# Binder design against a ribosomal protein eL8/eL30/eS12/Gadd45 domain-containing protein from Lactobacillaceae

Target sequence: MKAQQQILQLLGIARRADKIVSGEAQVIRQLPQRKLKLVFLATDATPTAAKKINDKCQFYQVIVDQSFKRNELSQAIGMARSVVALTDEGFTRKILSLLKNNQENRSTRENGE

Starting minibinder: SEEELIEEARREARRFKIRLIEKYGEKIPEVNPYAYNILMVYALERRGIIDAEEFAERQLKGMSEEDKKLYKKALELAKKEVQ

In silico complex, binder last:
Amino acid sequence: MKAQQQILQLLGIARRADKIVSGEAQVIRQLPQRKLKLVFLATDATPTAAKKINDKCQFYQVIVDQSFKRNELSQAIGMARSVVALTDEGFTRKILSLLKNNQENRSTRENGE
Amino acid sequence: SEEELIEEARREARRFKIRLIEKYGEKIPEVNPYAYNILMVYALERRGIIDAEEFAERQLKGMSEEDKKLYKKALELAKKEVQ
């Protein structure tokens, strides 16, 4: 299973565990509370929404991932959303570890035996 | 623990952000929305959690040309600071 699909699965699990905040307005409203650990911003979010989220996350020092489209994020959490944030360090840790380079392992080991 | 490593990465990224402000003026971090993100990604990479180059490639892929310029400028500055 590719890392991207595993991340989306974890977002779905995190939503069921009540460990997400979703939607531009809710994420912006909660950023000052310093409970948001990682933000996903859809690659196809409107320029206004993207600027606002990136500016606020820069200010409140929260990492942003922009590698999933709106339809991917929406399917993962079962709601139509361009912005999804994690509130839990455990889910954040696991997702960040999946953002490692997948290509590095493929080209080196299987020759020479 | 990995949670401790992530918190250490946050502290390191803040420290480098302060150094960028001191070196290049406070405008660069405030007007470049990607500066903290990139510094955090490098701090995570130093702790074995993420691949900074792969992360950057994924971000750039969907960006407008205007945002790519801002992102690449932040990358250049961050590389000089973190070495």
């Amino acid at each position: 299973m590719k890392a991207q699909q595993q991340i989306l699965q974890l977002l779905g699990i995190a939503r069921r565990a009540d460990k997400i905040v979703s939607g531009e307005a809710q994420v912006i409203r909660q950023l000052p509370q310093r409970k948001l650990k990682l933000v996903f911003l859809a690659t196809d979010a409107t320029p206004t929404a993207a600027k606002k989220i990136n500016d606020k996350c820069q200010f409140y020092q929260v990492i942003v991932d922009q590698s999933f489209k709106r339809n991917e994020l929406s399917q993962a959490i079962g709601m139509a959303r361009s912005v999804v944030a994690l509130t839990d360090e455990g889910f954040t840790r696991k997702i960040l570890s999946l953002l490692k380079n997948n290509q590095e392992n493929r080209s080196t080991r299987e020759n020479g035996e | 623990s990995e949670e401790e490593l992530i918190e250490e990465a946050r502290r390191e990224a803040r420290r480098f952000k302060i150094r960028l402000i001191e070196k290049y003026g406070e405008k660069i971090p405030e007007v470049n929305p990607y500066a903290y993100n990139i510094l955090m990604v490098y701090a995570l990479e130093r702790r074995g959690i993420i691949d900074a180059e792969e992360f950057a490639e994924r971000q750039l892929k969907g960006m407008s040309e205007e945002d790519k310029k801002l992102y690449k400028k932040a990358l250049e500055l961050a590389k000089k600071e973190v070495q």

Every structure and outcome here is a model's prediction, not an experimental result.

## Round 1

Is the K17H, L44F, G48P variant a stronger or weaker binder than its parent sequence, the starting design?

Result: Far weaker, by prediction, with no reliable pose. Originally, binder K17 grazes target Q58 and Q61, L44 rests against target L96, and G48's backbone hydrogen-bonds to target K100. Phenylalanine may crowd the interface and proline may distort the loop, but neither is tested alone.

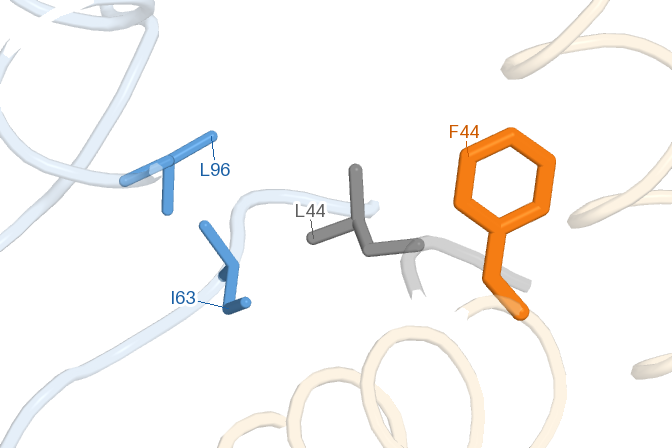
L44F near I63 and L96, overlaid on the earlier pose, with the old side chain gray, the new one orange and target residues blue. The close-ups each come from a single predicted structure, whose polar contacts are dashed; the text goes by what most predictions agree on, which may be fewer bonds.

## Round 2

Do R14L, N32S and G48A enhance affinity over the parent sequence?

Result: No, predicted affinity is greatly diminished, and placement is uncertain. Binder R14 and N32 only skim target Q61 and Q58, respectively. As in round 1, G48 is replaced, so its loop may need glycine's backbone freedom.

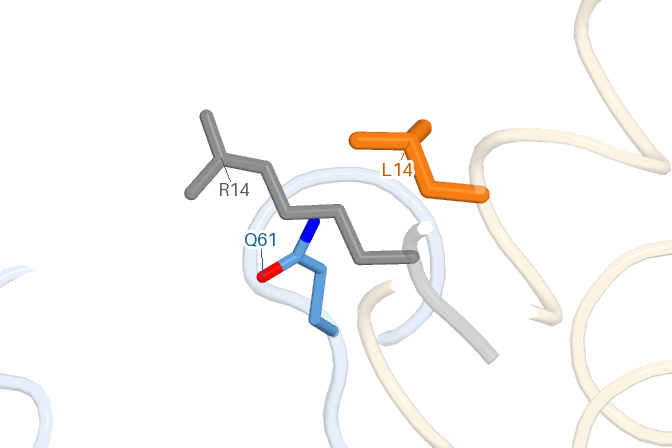
R14L beside target Q61.

## Round 3

What do E2D, N32K and K61E do to the interaction with the target?

Result: They tighten the modelled interaction and are carried forward. In helix 1, the shorter D2 stays against target R93 and adds a salt bridge, a plausible contributor. Binder K32 still only brushes target Q58, and position 61 makes no lasting contact. Binder P29 loses its backbone hydrogen bond to Q58.

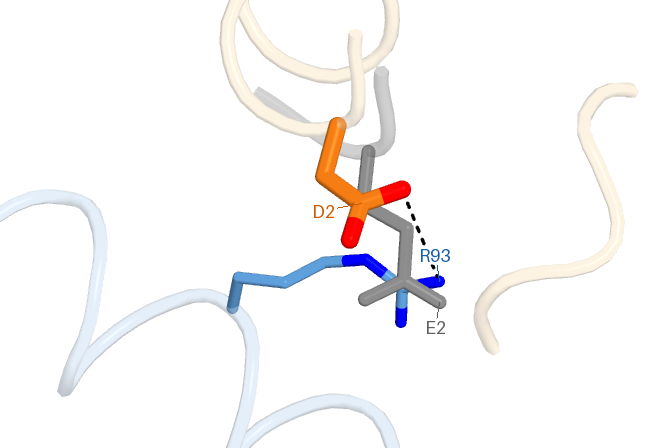
E2D beside target R93.

## Round 4

Do I6E, P33N and I50V improve complementarity with the target?

Result: No, predicted binding worsens sharply. Binder I6 lies against target R93, whereas E6 brings negative charge near target E89, probably causing repulsion. Binder N33 makes only glancing contacts, and the smaller V50 trades target L99 for L96. Binder L44 and R58 also lose their packing.

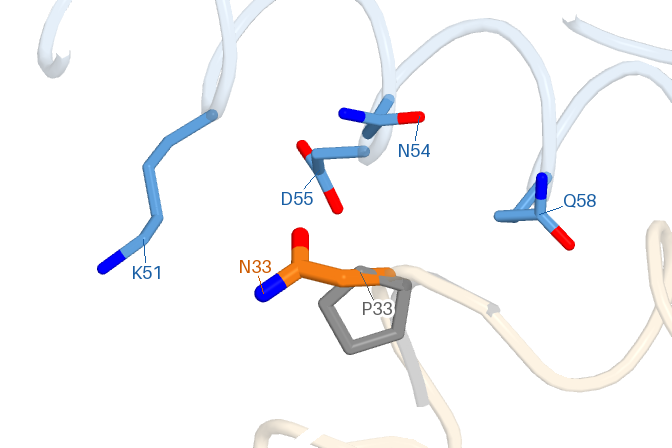
P33N near target K51, N54, D55 and Q58.

## Round 5

What's the binding verdict on E54V and G62N?

Result: Favorable: stronger binding is predicted, and both join the parent sequence. In helix 3, position 54 switches from target Q103 to L99, a natural partner for nonpolar valine. Binder N62 settles against target T43, which glycine hardly reaches. Binder D51 gains contact with target N101, while Y36 loses its backbone hydrogen bond to target Q58. Either substitution could supply the gain.

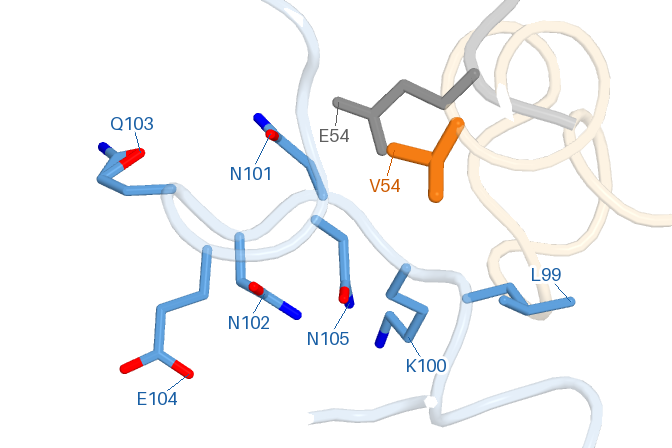
E54V near target L99 and Q103.

## Round 6

Do Y36F and D51L strengthen binding?

Result: No, computed binding gets much weaker, and the pose moves. Binder Y36 in helix 2 contacts target Q58, Q61 and V62 and hydrogen-bonds to Q61's backbone. Lacking the hydroxyl, F36 keeps only the Q61 packing. Binder L51 meets target L96, giving up D51's backbone bond with target L99 and contacts with K100 and N101. These polar residues may help position the binder.

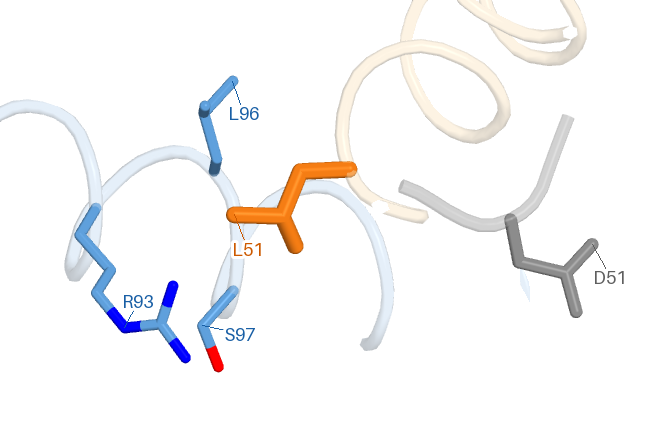
D51L near target R93, L96 and S97, with the old binder overlaid on the new pose.

## Round 7

Is the E3S, I6K, R14L variant a stronger or weaker binder than the parent sequence?

Result: Much weaker in the model, which cannot place it reliably. In the parent sequence, these helix 1 residues lean on target E89, R93 and Q61, respectively. Lysine at position 6 may be repelled by R93, although the other substitutions could matter too.

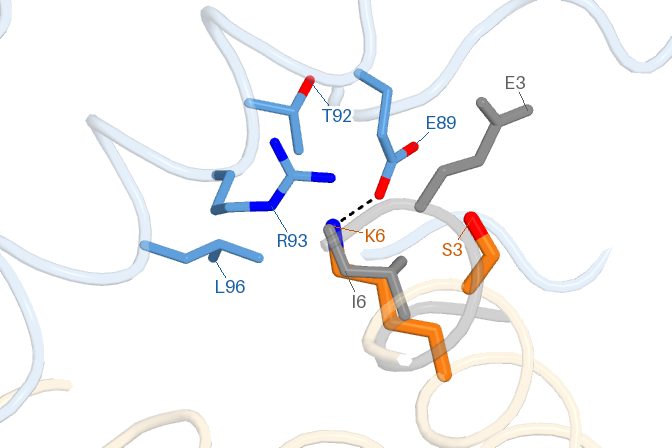
I6K and E3S near target E89, T92, R93 and L96.

## Round 8

Do P33M, M40D and V54L enhance affinity?

Result: No, expected affinity is heavily diminished. Binder M33 reaches target N54, L54 retains target L99, and D40 still meets target I63. However, aspartate puts a charge against that hydrophobic side chain, a likely cost. Helix 1 also loses the I6 contact with target R93 and the R10 salt bridge to target E89.

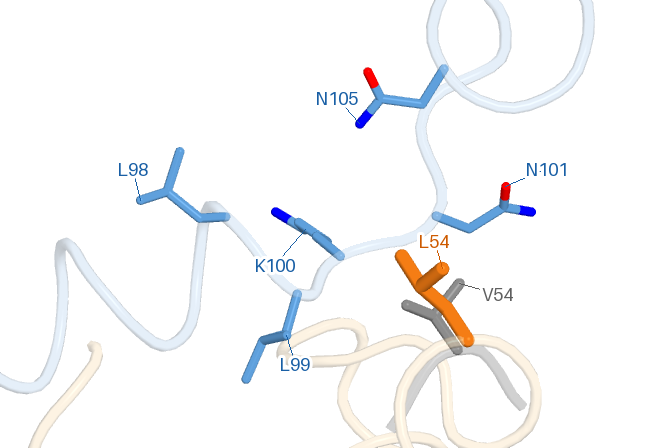
V54L near target L98, L99 and K100.

## Round 9

What do K17L and I50L do to the interaction?

Result: They are predicted to loosen it. Binder K17 hydrogen-bonds to the backbone of target Q58, which leucine's side chain cannot do. Binder L50 extends from target L99 to L96 and K100, but D51 and V54 lose their hold on L99. The effects cannot be separated.

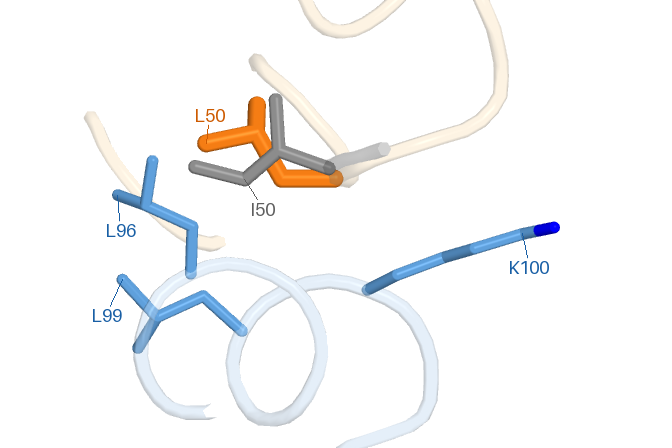
I50L beside target L96, L99 and K100.

## Round 10

Do I6T and R10Q improve complementarity?

Result: No, modelled binding is far worse. Binder T6 exchanges packing against target R93 for a hydrogen bond to target E89. Neutral Q10 bonds to target Q61's backbone instead of forming a salt bridge with E89, and binder K17 loses its bond to target Q58. The new hydrogen bonds apparently fail to compensate.

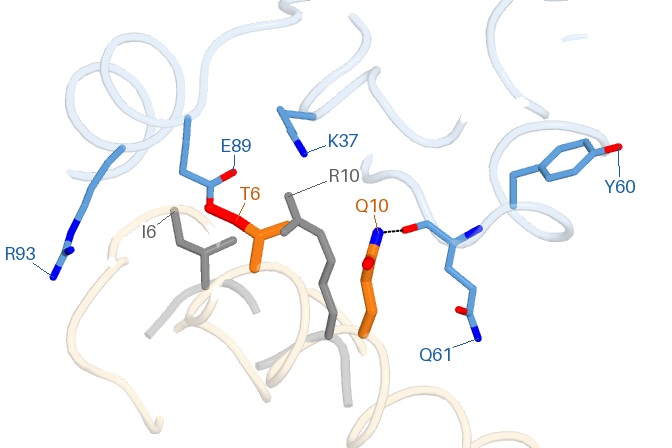
R10Q and I6T near target Q61, E89 and R93.

## Round 11

What's the binding verdict on E57Q and Q59R?

Result: Unfavorable: much weaker binding is predicted. Binder Q59 hydrogen-bonds to target D65 and Q66's backbone, whereas the longer R59 bonds to target N54 and V64's backbone. Binder Q57 gains a bond to target R106, but D51 and V54 disengage from target L99. Glutamine's reach may suit position 59 better.

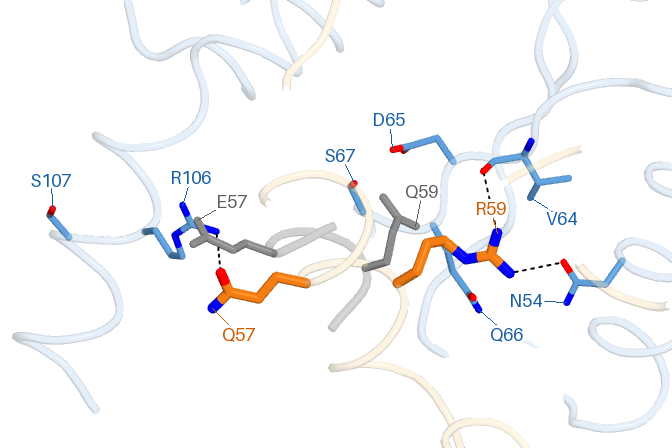
Q59R and E57Q near target N54, V64, D65, Q66 and R106.

## Round 12

Do M40R, G48P and Q59L strengthen binding?

Result: No, predicted binding gets far weaker, and no trustworthy pose emerges. Each substitution could hurt: arginine brings charge toward target I63, proline constrains the loop beside target K100, and leucine cannot reproduce Q59's hydrogen bonds.

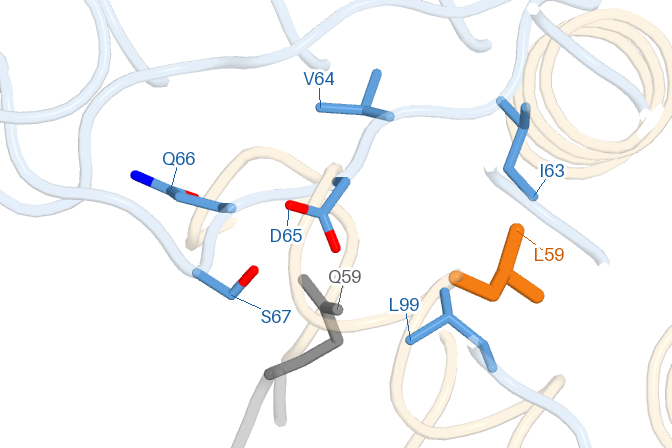
Q59L near target D65 and Q66, overlaid on the earlier pose.

## Round 13

Is the K32L, I50R, E57D variant a stronger or weaker binder than the parent sequence?

Result: Far weaker, as computed, with its position unresolved. Binder I50 nestles against target L99, where charged arginine is a plausible mismatch. Binder K32 bonds to target Q58 through its backbone and E57 scarcely meets target S107, so contacts reveal little about those substitutions.

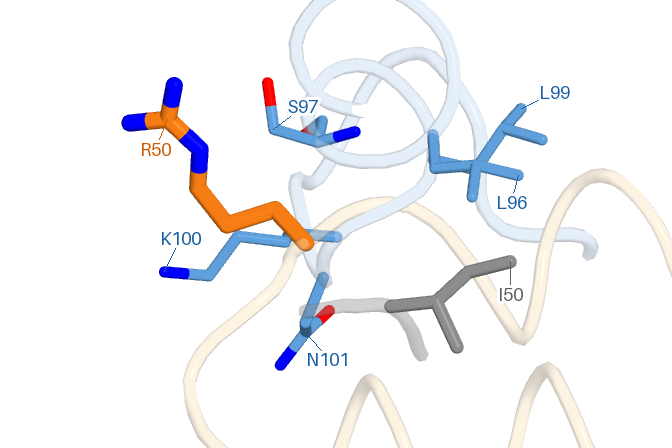
I50R near target L96, L99 and K100, overlaid on the earlier pose.

## Round 14

Do K32Q, L44Q and E57Y enhance affinity?

Result: No, predicted affinity falls steeply, and the complex is uncertain. Binder L44 now only brushes target I63 and L96, and the other positions offer little side-chain contact. Polar glutamine may suit L44's hydrophobic surroundings poorly, but the contacts leave this loss unexplained.

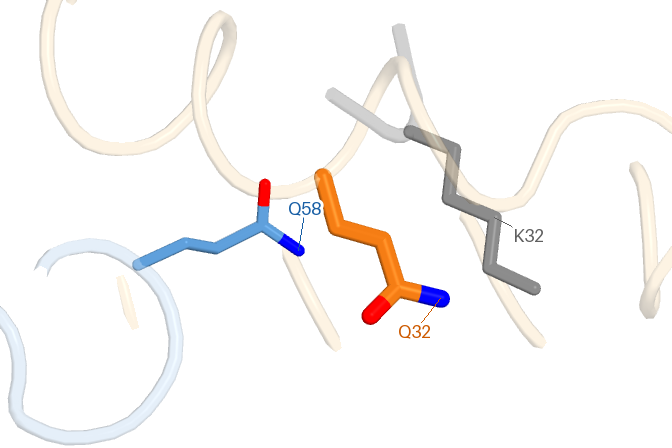
K32Q beside target Q58, overlaid on the earlier pose.

## Round 15

What do R10H, L44A and K72V do to the interaction?

Result: They loosen it greatly in the model, leaving no dependable pose. Shorter, mostly neutral histidine is unlikely to preserve binder R10's salt bridge to target E89, and alanine removes nonpolar bulk near target L96. Binder K72 in helix 4 has no persistent target contact.

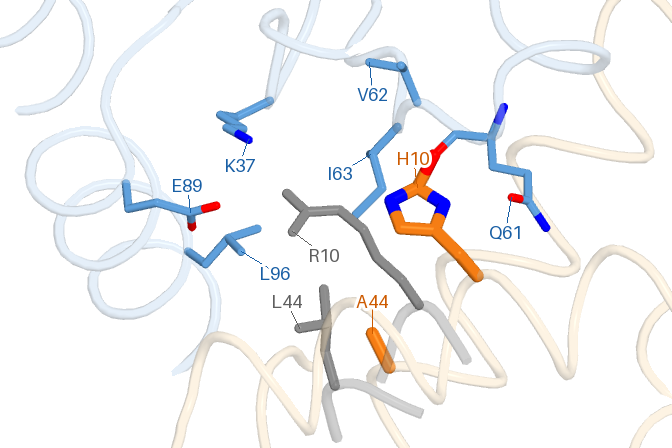
R10H and L44A near target I63, E89 and L96.

## Round 16

Do D2N, V41A and I50L improve complementarity?

Result: Yes, predicted binding improves, and all three are kept. Binder L50 contacts both target L96 and L99, possibly covering that hydrophobic patch better, although D51 loses its backbone bond with L99. Binder N2 stays against target R93 without the salt bridge, which therefore seems dispensable. Position 41 has no stable target contact. Because I50L is tolerated here, K17L becomes the likelier cause of round 9's decline.

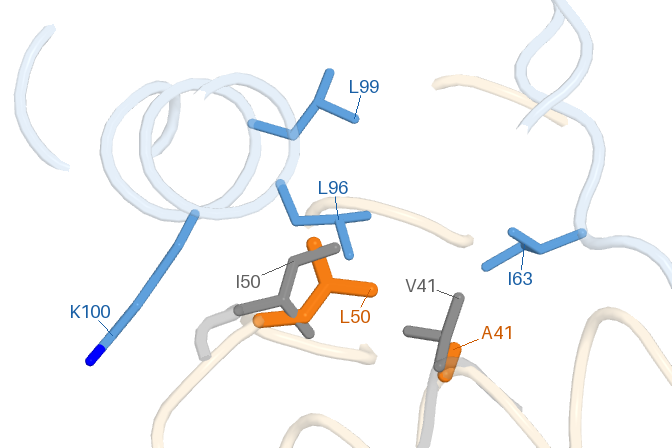
I50L and V41A with target I63, L96, L99 and K100.

## The final design

The best design comes from round 16. It carries E2N, N32K, V41A, I50L, E54V, K61E and G62N, has a confidently modelled interface, and is predicted to bind far better than the start.

Final sequence: SNEELIEEARREARRFKIRLIEKYGEKIPEVKPYAYNILMAYALERRGILDAEVFAERQLENMSEEDKKLYKKALELAKKEVQ

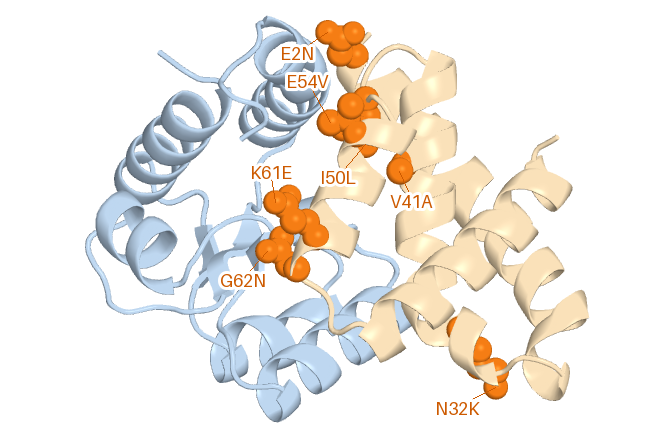
The final complex, with the target pale blue, the binder pale orange and side chains that differ from the start as orange spheres.

## What this target wants

The predictions favor a nonpolar center: binder M40 against target I63, L44 and I49 against L96, and leucine at position 50 spanning L96 and L99. Around it, they favor binder I6 against target R93, positive R10 paired with E89, and hydrogen bonds from K17 to Q58, Y36 to Q61, N37 to V64 and Q59 to D65 and Q66. Glycine at 48 and aspartate at 51 appear to suit the loop, while valine at 54 and asparagine at 62 accompany a predicted gain.

The models argue against charge at binder positions 6, 40 and 50, replacing G48 or L44, and removing those hydrogen-bonding side chains or R10's charge. Because every round combines substitutions, each preference remains an inference.